Interviewer: The target is a bacterial NifU-like protein, and the site is mostly helices and loops. Its partner is a 91-residue minibinder.

Target sequence: MFDDLRDLYQEVILDHGRKPRNFRRLEDADRHARGDNPLCGDRMELWVKLDGDGHIADAAFQGKGCAISMASASLMTETVRGKSAAEAKELGTKFRELAMTGTCPDCGADLAEEMERLQVLGGVAEYPSRVKCATLAWHTLNAALEGAKEASSE

Starting binder: QSPEELKERMVEFLRENGVIDDETEEIAREAIFKQDLIYMLIYLREGDEEKLKKQALLILMDVGFQLGEEPTDSLMEKFADFALKIIKEAQ

Backbone model:
């Protein structure tokens, strides 16, 4: 009974939740957005620096929320470094499917290594109340890359 | 029964079982999310007691995360049964 829940709250998730990577402000960011999930109290700010080719040179965040939302934001900032906006959007689409269904049928092709890292959050599909916690960081990233100031967890 | 009333009864359970005290109660309150409580009520209305128990355990895992301690299997079983009893009494 408890094994599925303990698998979701495995050491990598707890580590990224308690010690999130890239947990800082970027003073000279090229893009910035806020994300909010009021029913879970998750809040985040995301800053993105782009290089001369428009790829993500740096991504950093600050925020507060549940273990799932914090770990998701932490893993996202690591995973999207070096990616184009198009690749980051594709990762967000694949991750949303993973979070909603627990599987990603097309993840074996493009960005497979990145999706393998994100698979640790696939167990959230068993807990629909936390899908929005898991996806908030990716919606916030999409908003930042599109020049919007705020993202919805819808 | 409201999500707020359900939250208050869960906090009392945590205190009665020694999971929290005066110094840690606010931490636990911040980990009990309204969306989780809403899903518990949805599953109770649907008659899905297994999902109701799993949803309650999700709340307890986040309380443990915020407190820095994993709940024991014994506590998890007690909390799931308590949550189910409370919600059925509120119907």
């Amino acid at each position: 009974m408890f094994d599925d829940l303990r698998d979701l709250y495995q050491e990598v998730i707890l580590d990224h939740g308690r010690k999130p990577r890239n947990f800082r402000r970027l003073e000279d960011a090229d893009r910035h957005a806020r994300g909010d999930n009021p029913l879970c109290g998750d809040r985040m700010e995301l800053w993105v620096k782009l290089d001369g080719d428009g790829h993500i040179a740096d991504a950093a965040f600050q925020g507060k929320g549940c273990a799932i939302s914090m770990a998701s934001a932490s893993l996202m900032t690591e995973t999207v470094r070096g990616k184009s906006a198009a690749e980051a959007k594709e990762l967000g689409t694949k991750f949303r499917e993973l979070a909603m269904t627990g599987t990603c049928p097309d993840c074996g092709a493009d960005l497979a290594e990145e999706m393998e890292r994100l698979q640790v959050l696939g167990g959230v599909a068993e807990y629909p109340s936390r899908v929005k916690c898991a996806t908030l960081a990716w919606h916030t990233l999409n908003a930042a890359l599109e020049g919007a100031k705020e993202a919805s967890s819808e | 029964q409201s999500p707020e009333e359900l939250k208050e009864r869960m906090v009392e359970f945590l205190r009665e079982n020694g999971v929290i005290d005066d110094e840690t109660e606010e931490i636990a309150r911040e980990a009990i999310f309204k969306q989780d409580l809403i899903y518990m009520l949805i599953y109770l209305r649907e008659g899905d007691e297994e999902k109701l128990k799993k949803q309650a355990l999700l709340i307890l895992m986040d309380v443990g995360f915020q407190l820095g301690e994993e709940p024991t299997d014994s506590l998890m079983e007690k909390f799931a049964d308590f949550a189910l009893k409370i919600i059925k009494e509120a119907q």

How are changes judged?

Designer: Both the structures and the outcomes come from modeling, not measurement. Each step alters the best design so far and is compared with it, and only improvements carry forward.

Interviewer: What about Y39->E/Q55->R? Binder Y39 rests against target P128 and S129, and Q55 hydrogen-bonds to S129.

Designer: Computed binding goes down. Both replacements only graze S129, and binder Q35 loses its backbone hydrogen bond with target L39. The lost packing and bonds probably explain the drop.

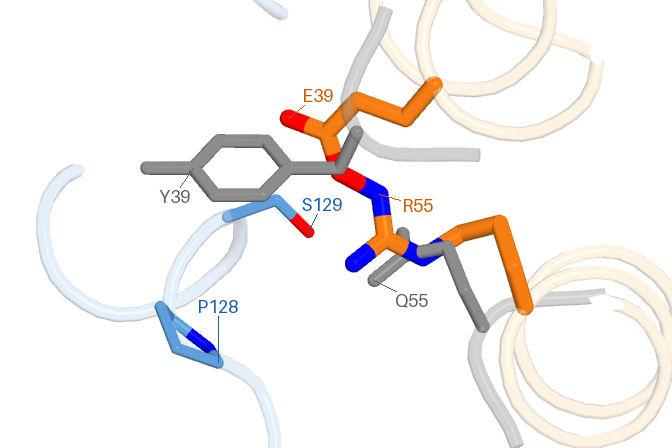
Y39->E/Q55->R beside target P128 and S129, with old side chains gray, new ones orange and target residues blue. Here and below, any dashes link polar atoms that lie close in one sampled model; the discussion ignores those that don't recur across predictions.

Interviewer: And L57->R/Q66->M? Binder L57 lies against target M1 and F2, while Q66 skims target G65.

Designer: The score is essentially level. R57 keeps F2, perhaps through its hydrocarbon stem, and M66 has no lasting contact.

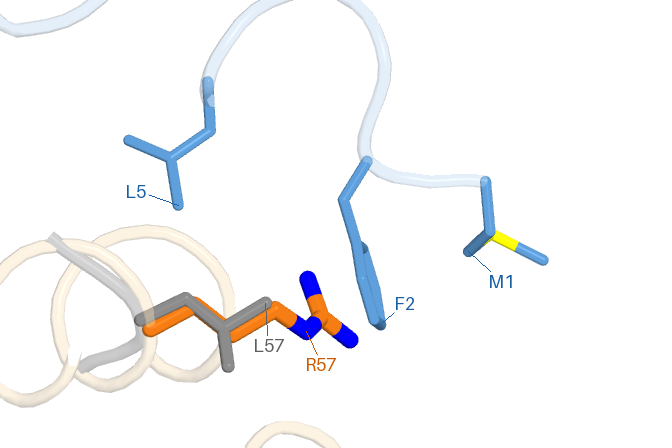
L57->R near target M1, F2 and L5.

Interviewer: What of P3->A/K34->I? Binder P3 is off the interface, and K34 shares a backbone hydrogen bond with target L39.

Designer: The pair is computed to be favorable and carries forward. I34 keeps that bond and adds packing against L39, while A3 stays out of contact. Matching two hydrophobic side chains plausibly helps, though neither change is tested alone.

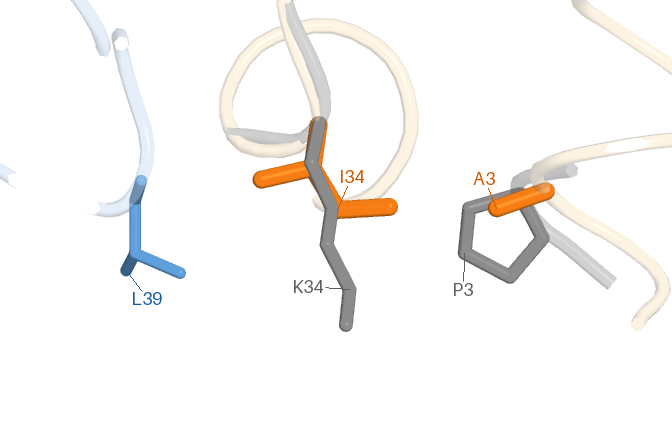
P3->A/K34->I, with target L39.

Interviewer: How does E77->D fare, where the binder's fifth helix meets target F2?

Designer: Computed binding holds steady. D77 still reaches F2, so the extra length seems unnecessary.

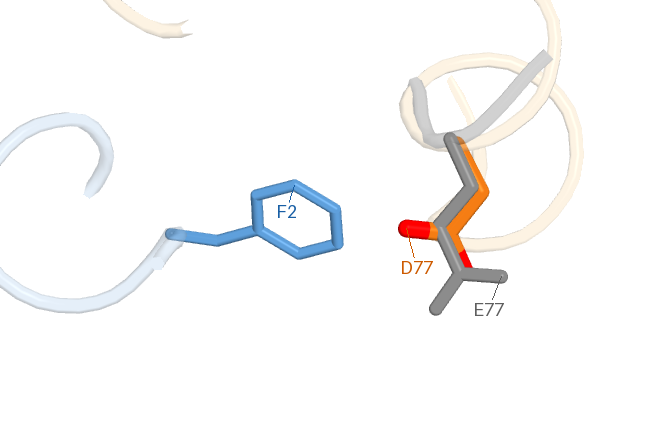
E77->D beside target F2.

Interviewer: And E30->G, in the second helix? Binder E30 forms a salt bridge with target K64.

Designer: It scores about the same. The bridge disappears, as does binder I34's packing on target L39, suggesting neither is essential.

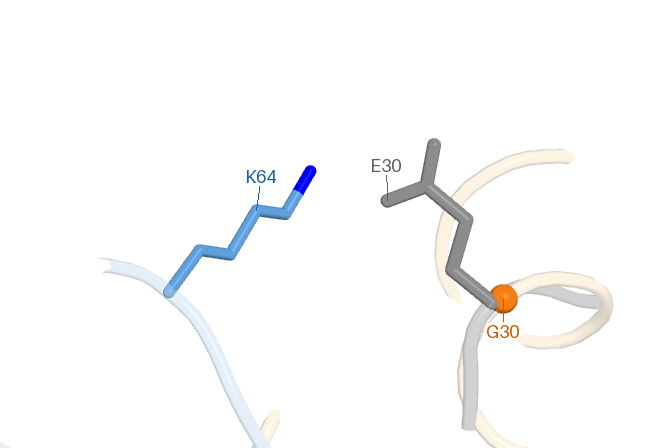
E30->G near target K64.

Interviewer: What about Y43->M/M61->W/E77->W? Binder Y43 grazes target P128, M61 sits against L5 and Y9, and E77 meets F2.

Designer: That is far inferior by the score. M43 has no stable contact, while W61 adds target R6 and W77 adds target M1. However, binder D62 loses its packing on target Y9 and its bond to A67's backbone. The bulky rings may disturb their neighbors, but no single change can be blamed.

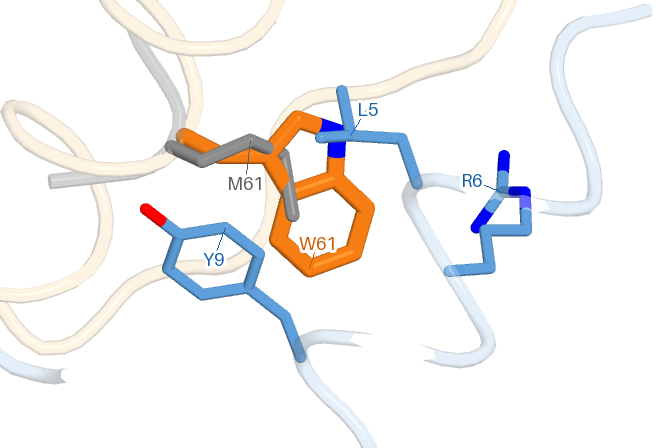
M61->W among target L5, R6 and Y9.

Interviewer: And L57->K/G68->Y? Binder L57 now contacts target F2 and L5, and loop residue G68 brushes target R18.

Designer: The result is roughly a tie. K57 keeps only F2, and Y68 lies against R18. That new packing may offset the loss of hydrogen bonds to target G65, A67 and S129.

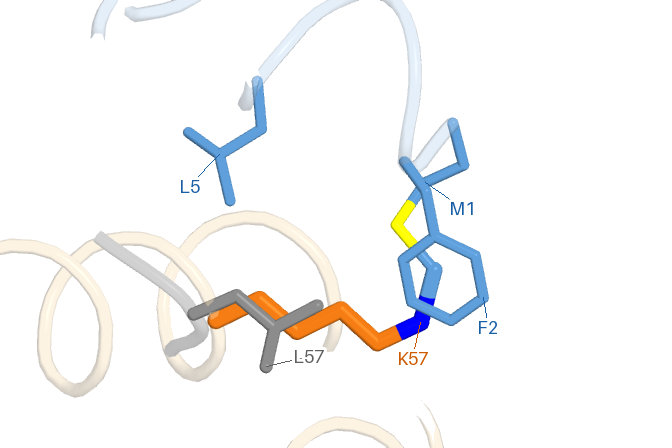
L57->K near target M1, F2 and L5.

Interviewer: What of K54->M/Q55->L, in the fourth helix? Binder K54 pairs with the charge of target D4, and Q55 bonds to target S129.

Designer: This step is computed to be unfavorable. M54 nestles against target D4, L5 and Y127, but leucine's side chain cannot hydrogen-bond to S129. Both steps replacing Q55 lose that bond and score lower, which suggests it matters, although each includes another change.

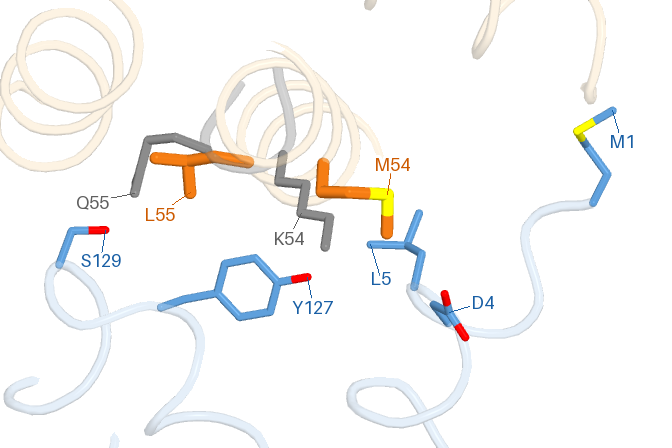
K54->M/Q55->L near target D4, L5, Y127 and S129.

Interviewer: And D62->E, on the same helix? Binder D62 hydrogen-bonds to target Y9 and A67's backbone, and forms a salt bridge with R130.

Designer: Computed binding goes up, and the change stays. E62 preserves those polar links and packs against target C66 instead of Y9. One extra methylene probably lets the acid reach its partners more comfortably.

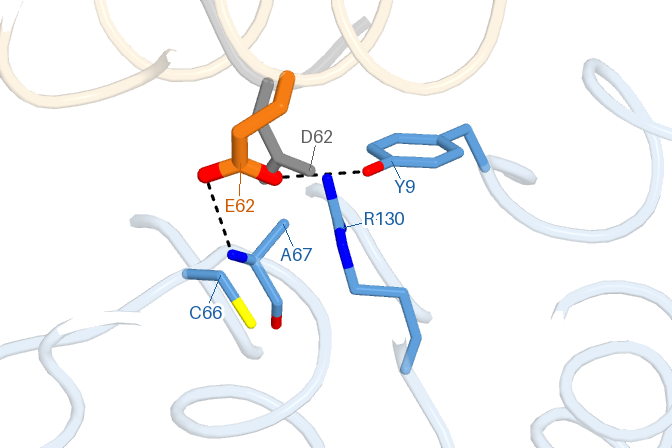
D62->E among target Y9, C66, A67 and R130.

Interviewer: What about F33->T/E62->N? Binder F33 leans from a loop onto target C40, C66 and R130, and E62 holds the network just described.

Designer: Computed binding goes down sharply. The binder has no reliable placement, so new contacts cannot be read. Removing the charge facing R130 is a plausible cause, but losing the ring may contribute.

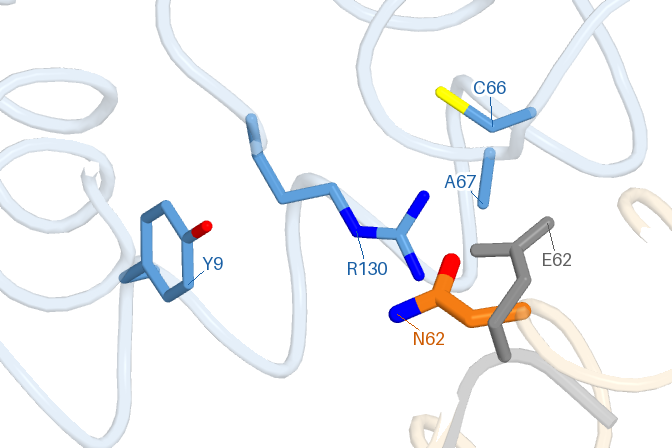
E62->N, with target Y9, C66, A67 and R130.

Interviewer: How about F65->Y? Binder F65 lies against target L14, G17, R18 and A67.

Designer: The score hardly moves. Y65 keeps those contacts, reaches target Y9 and hydrogen-bonds to G17's backbone. The ring common to both residues probably does most of the work.

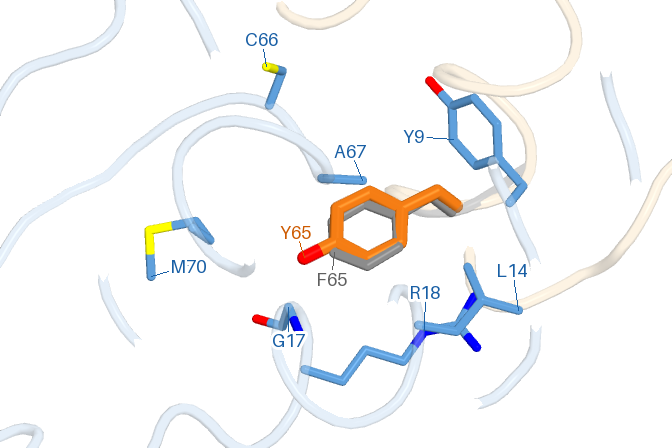
F65->Y among target Y9, L14, G17, R18 and A67.

Interviewer: And F33->P/L58->V/G64->Y? Binder F33 touches target C40, C66 and R130; L58 touches L5, Y9, Y127 and R130; G64 grazes R18.

Designer: The trio is superior by the score and becomes the best design so far. P33 keeps only C40, V58 keeps Y127 and R130, and Y64 makes a backbone hydrogen bond to R18. Binder Q35 and K54 gain bonds to the backbones of target S129 and E126, respectively. Smaller side chains or a stiffer loop may improve the seating, but the contributions cannot be separated.

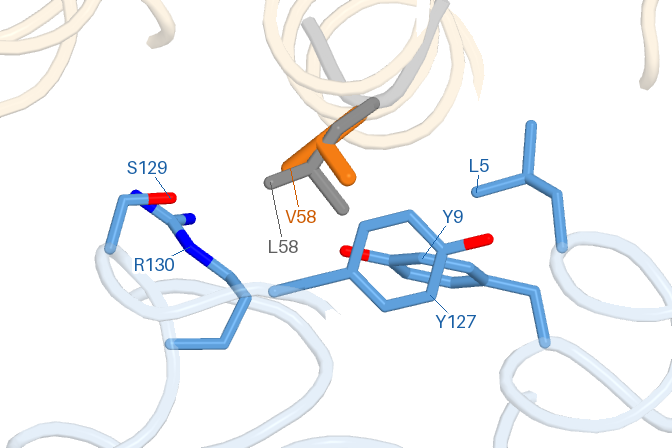
L58->V among target L5, Y9, Y127 and R130.

Interviewer: What of M76->L, where the fifth helix touches target F2 and R6?

Designer: Computed binding is much the same. L76 keeps F2 and trades R6 for target L5, so either hydrophobic residue seems adequate.

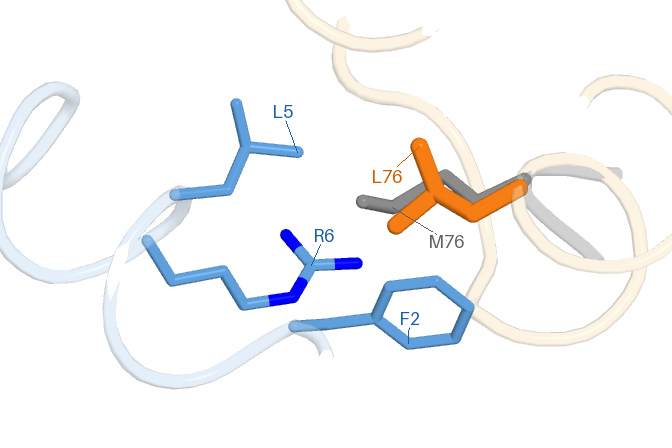
M76->L near target F2, L5 and R6.

Interviewer: And L57->K/E70->Q? Binder L57 covers target F2 and L5, and loop residue E70 rests on target L14.

Designer: The pair is computed to be strongly unfavorable. The binder sits differently, with K57 just brushing L14 and Q70 skimming target R18. A charge beside a hydrophobic patch could contribute, but K57 is tolerated in the earlier combination, so the contacts leave the cause unresolved.

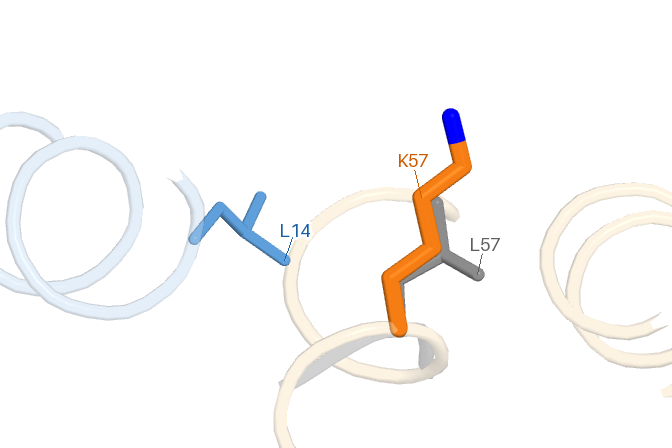
L57->K near target L14, with the old binder laid onto the new pose.

Interviewer: What about E30->D/E69->D? Binder E30 pairs with target K64, and loop residue E69 makes a backbone hydrogen bond to target R18.

Designer: There is little difference in score. D30 loses the salt bridge, which again looks dispensable. D69 keeps its bond, as one might expect of a backbone contact.

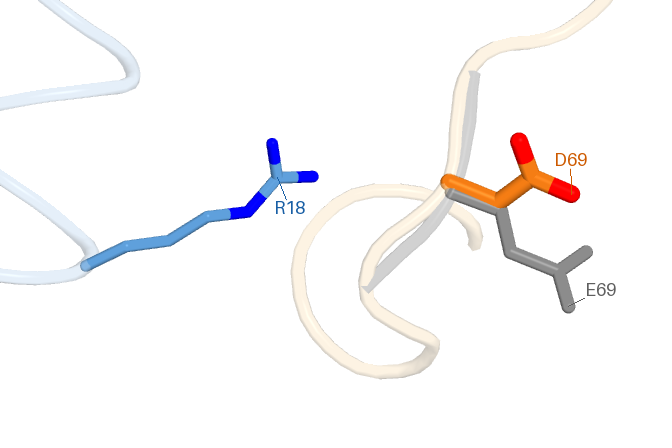
E69->D beside target R18.

Interviewer: And Q35->E/R45->K/T72->S? Binder Q35 touches target L39 and C40 and bonds to the backbones of L39 and S129. R45 is off the interface, and T72 grazes target R6.

Designer: This step is neutral by the score. E35 trades the S129 bond for a salt bridge with target K132, but approaches the like charge of target E154, so the effects may cancel. K45 and S72 add no contacts.

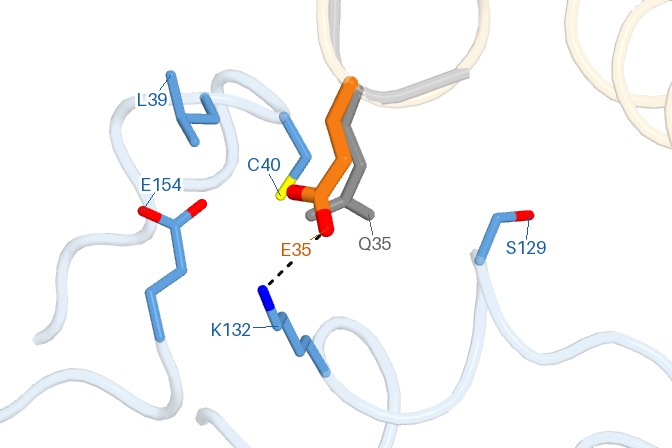
Q35->E among target L39, C40, S129, K132 and E154.

Interviewer: Which design is best overall?

Designer: The one carrying P3->A/F33->P/K34->I/L58->V/D62->E/G64->Y. It is far superior to the start by the score, with a confidently predicted interface.

Final binder: QSAEELKERMVEFLRENGVIDDETEEIAREAIPIQDLIYMLIYLREGDEEKLKKQALVILMEVYFQLGEEPTDSLMEKFADFALKIIKEAQ

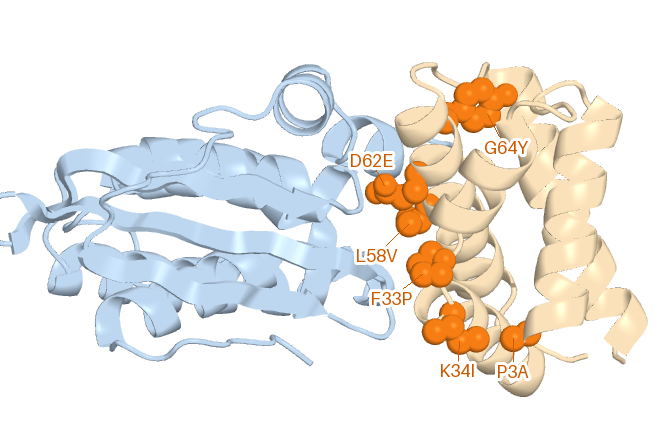
The final complex, with the target pale blue, the binder pale orange and side chains that differ from the start as orange spheres.

Interviewer: What does this target want from a binder?

Designer: Most clearly, the predictions favor glutamate at binder position 62, facing target Y9, C66, A67 and R130. They also appear to favor tyrosine at 39 and hydrogen-bonding glutamine at 55, both beside target S129. Hydrophobic I34 against target L39, compact P33 and V58, and Y64 are supported only in combinations.

Nonpolar side chains at binder positions 57, 61 and 76 cover target F2, L5 and Y9, and either phenylalanine or tyrosine serves at 65. The acid at 30 is optional. The predictions disfavor combinations that remove the charge at 62, break Q55's hydrogen bond, put tryptophans at 61 and 77, or pair K57 with Q70.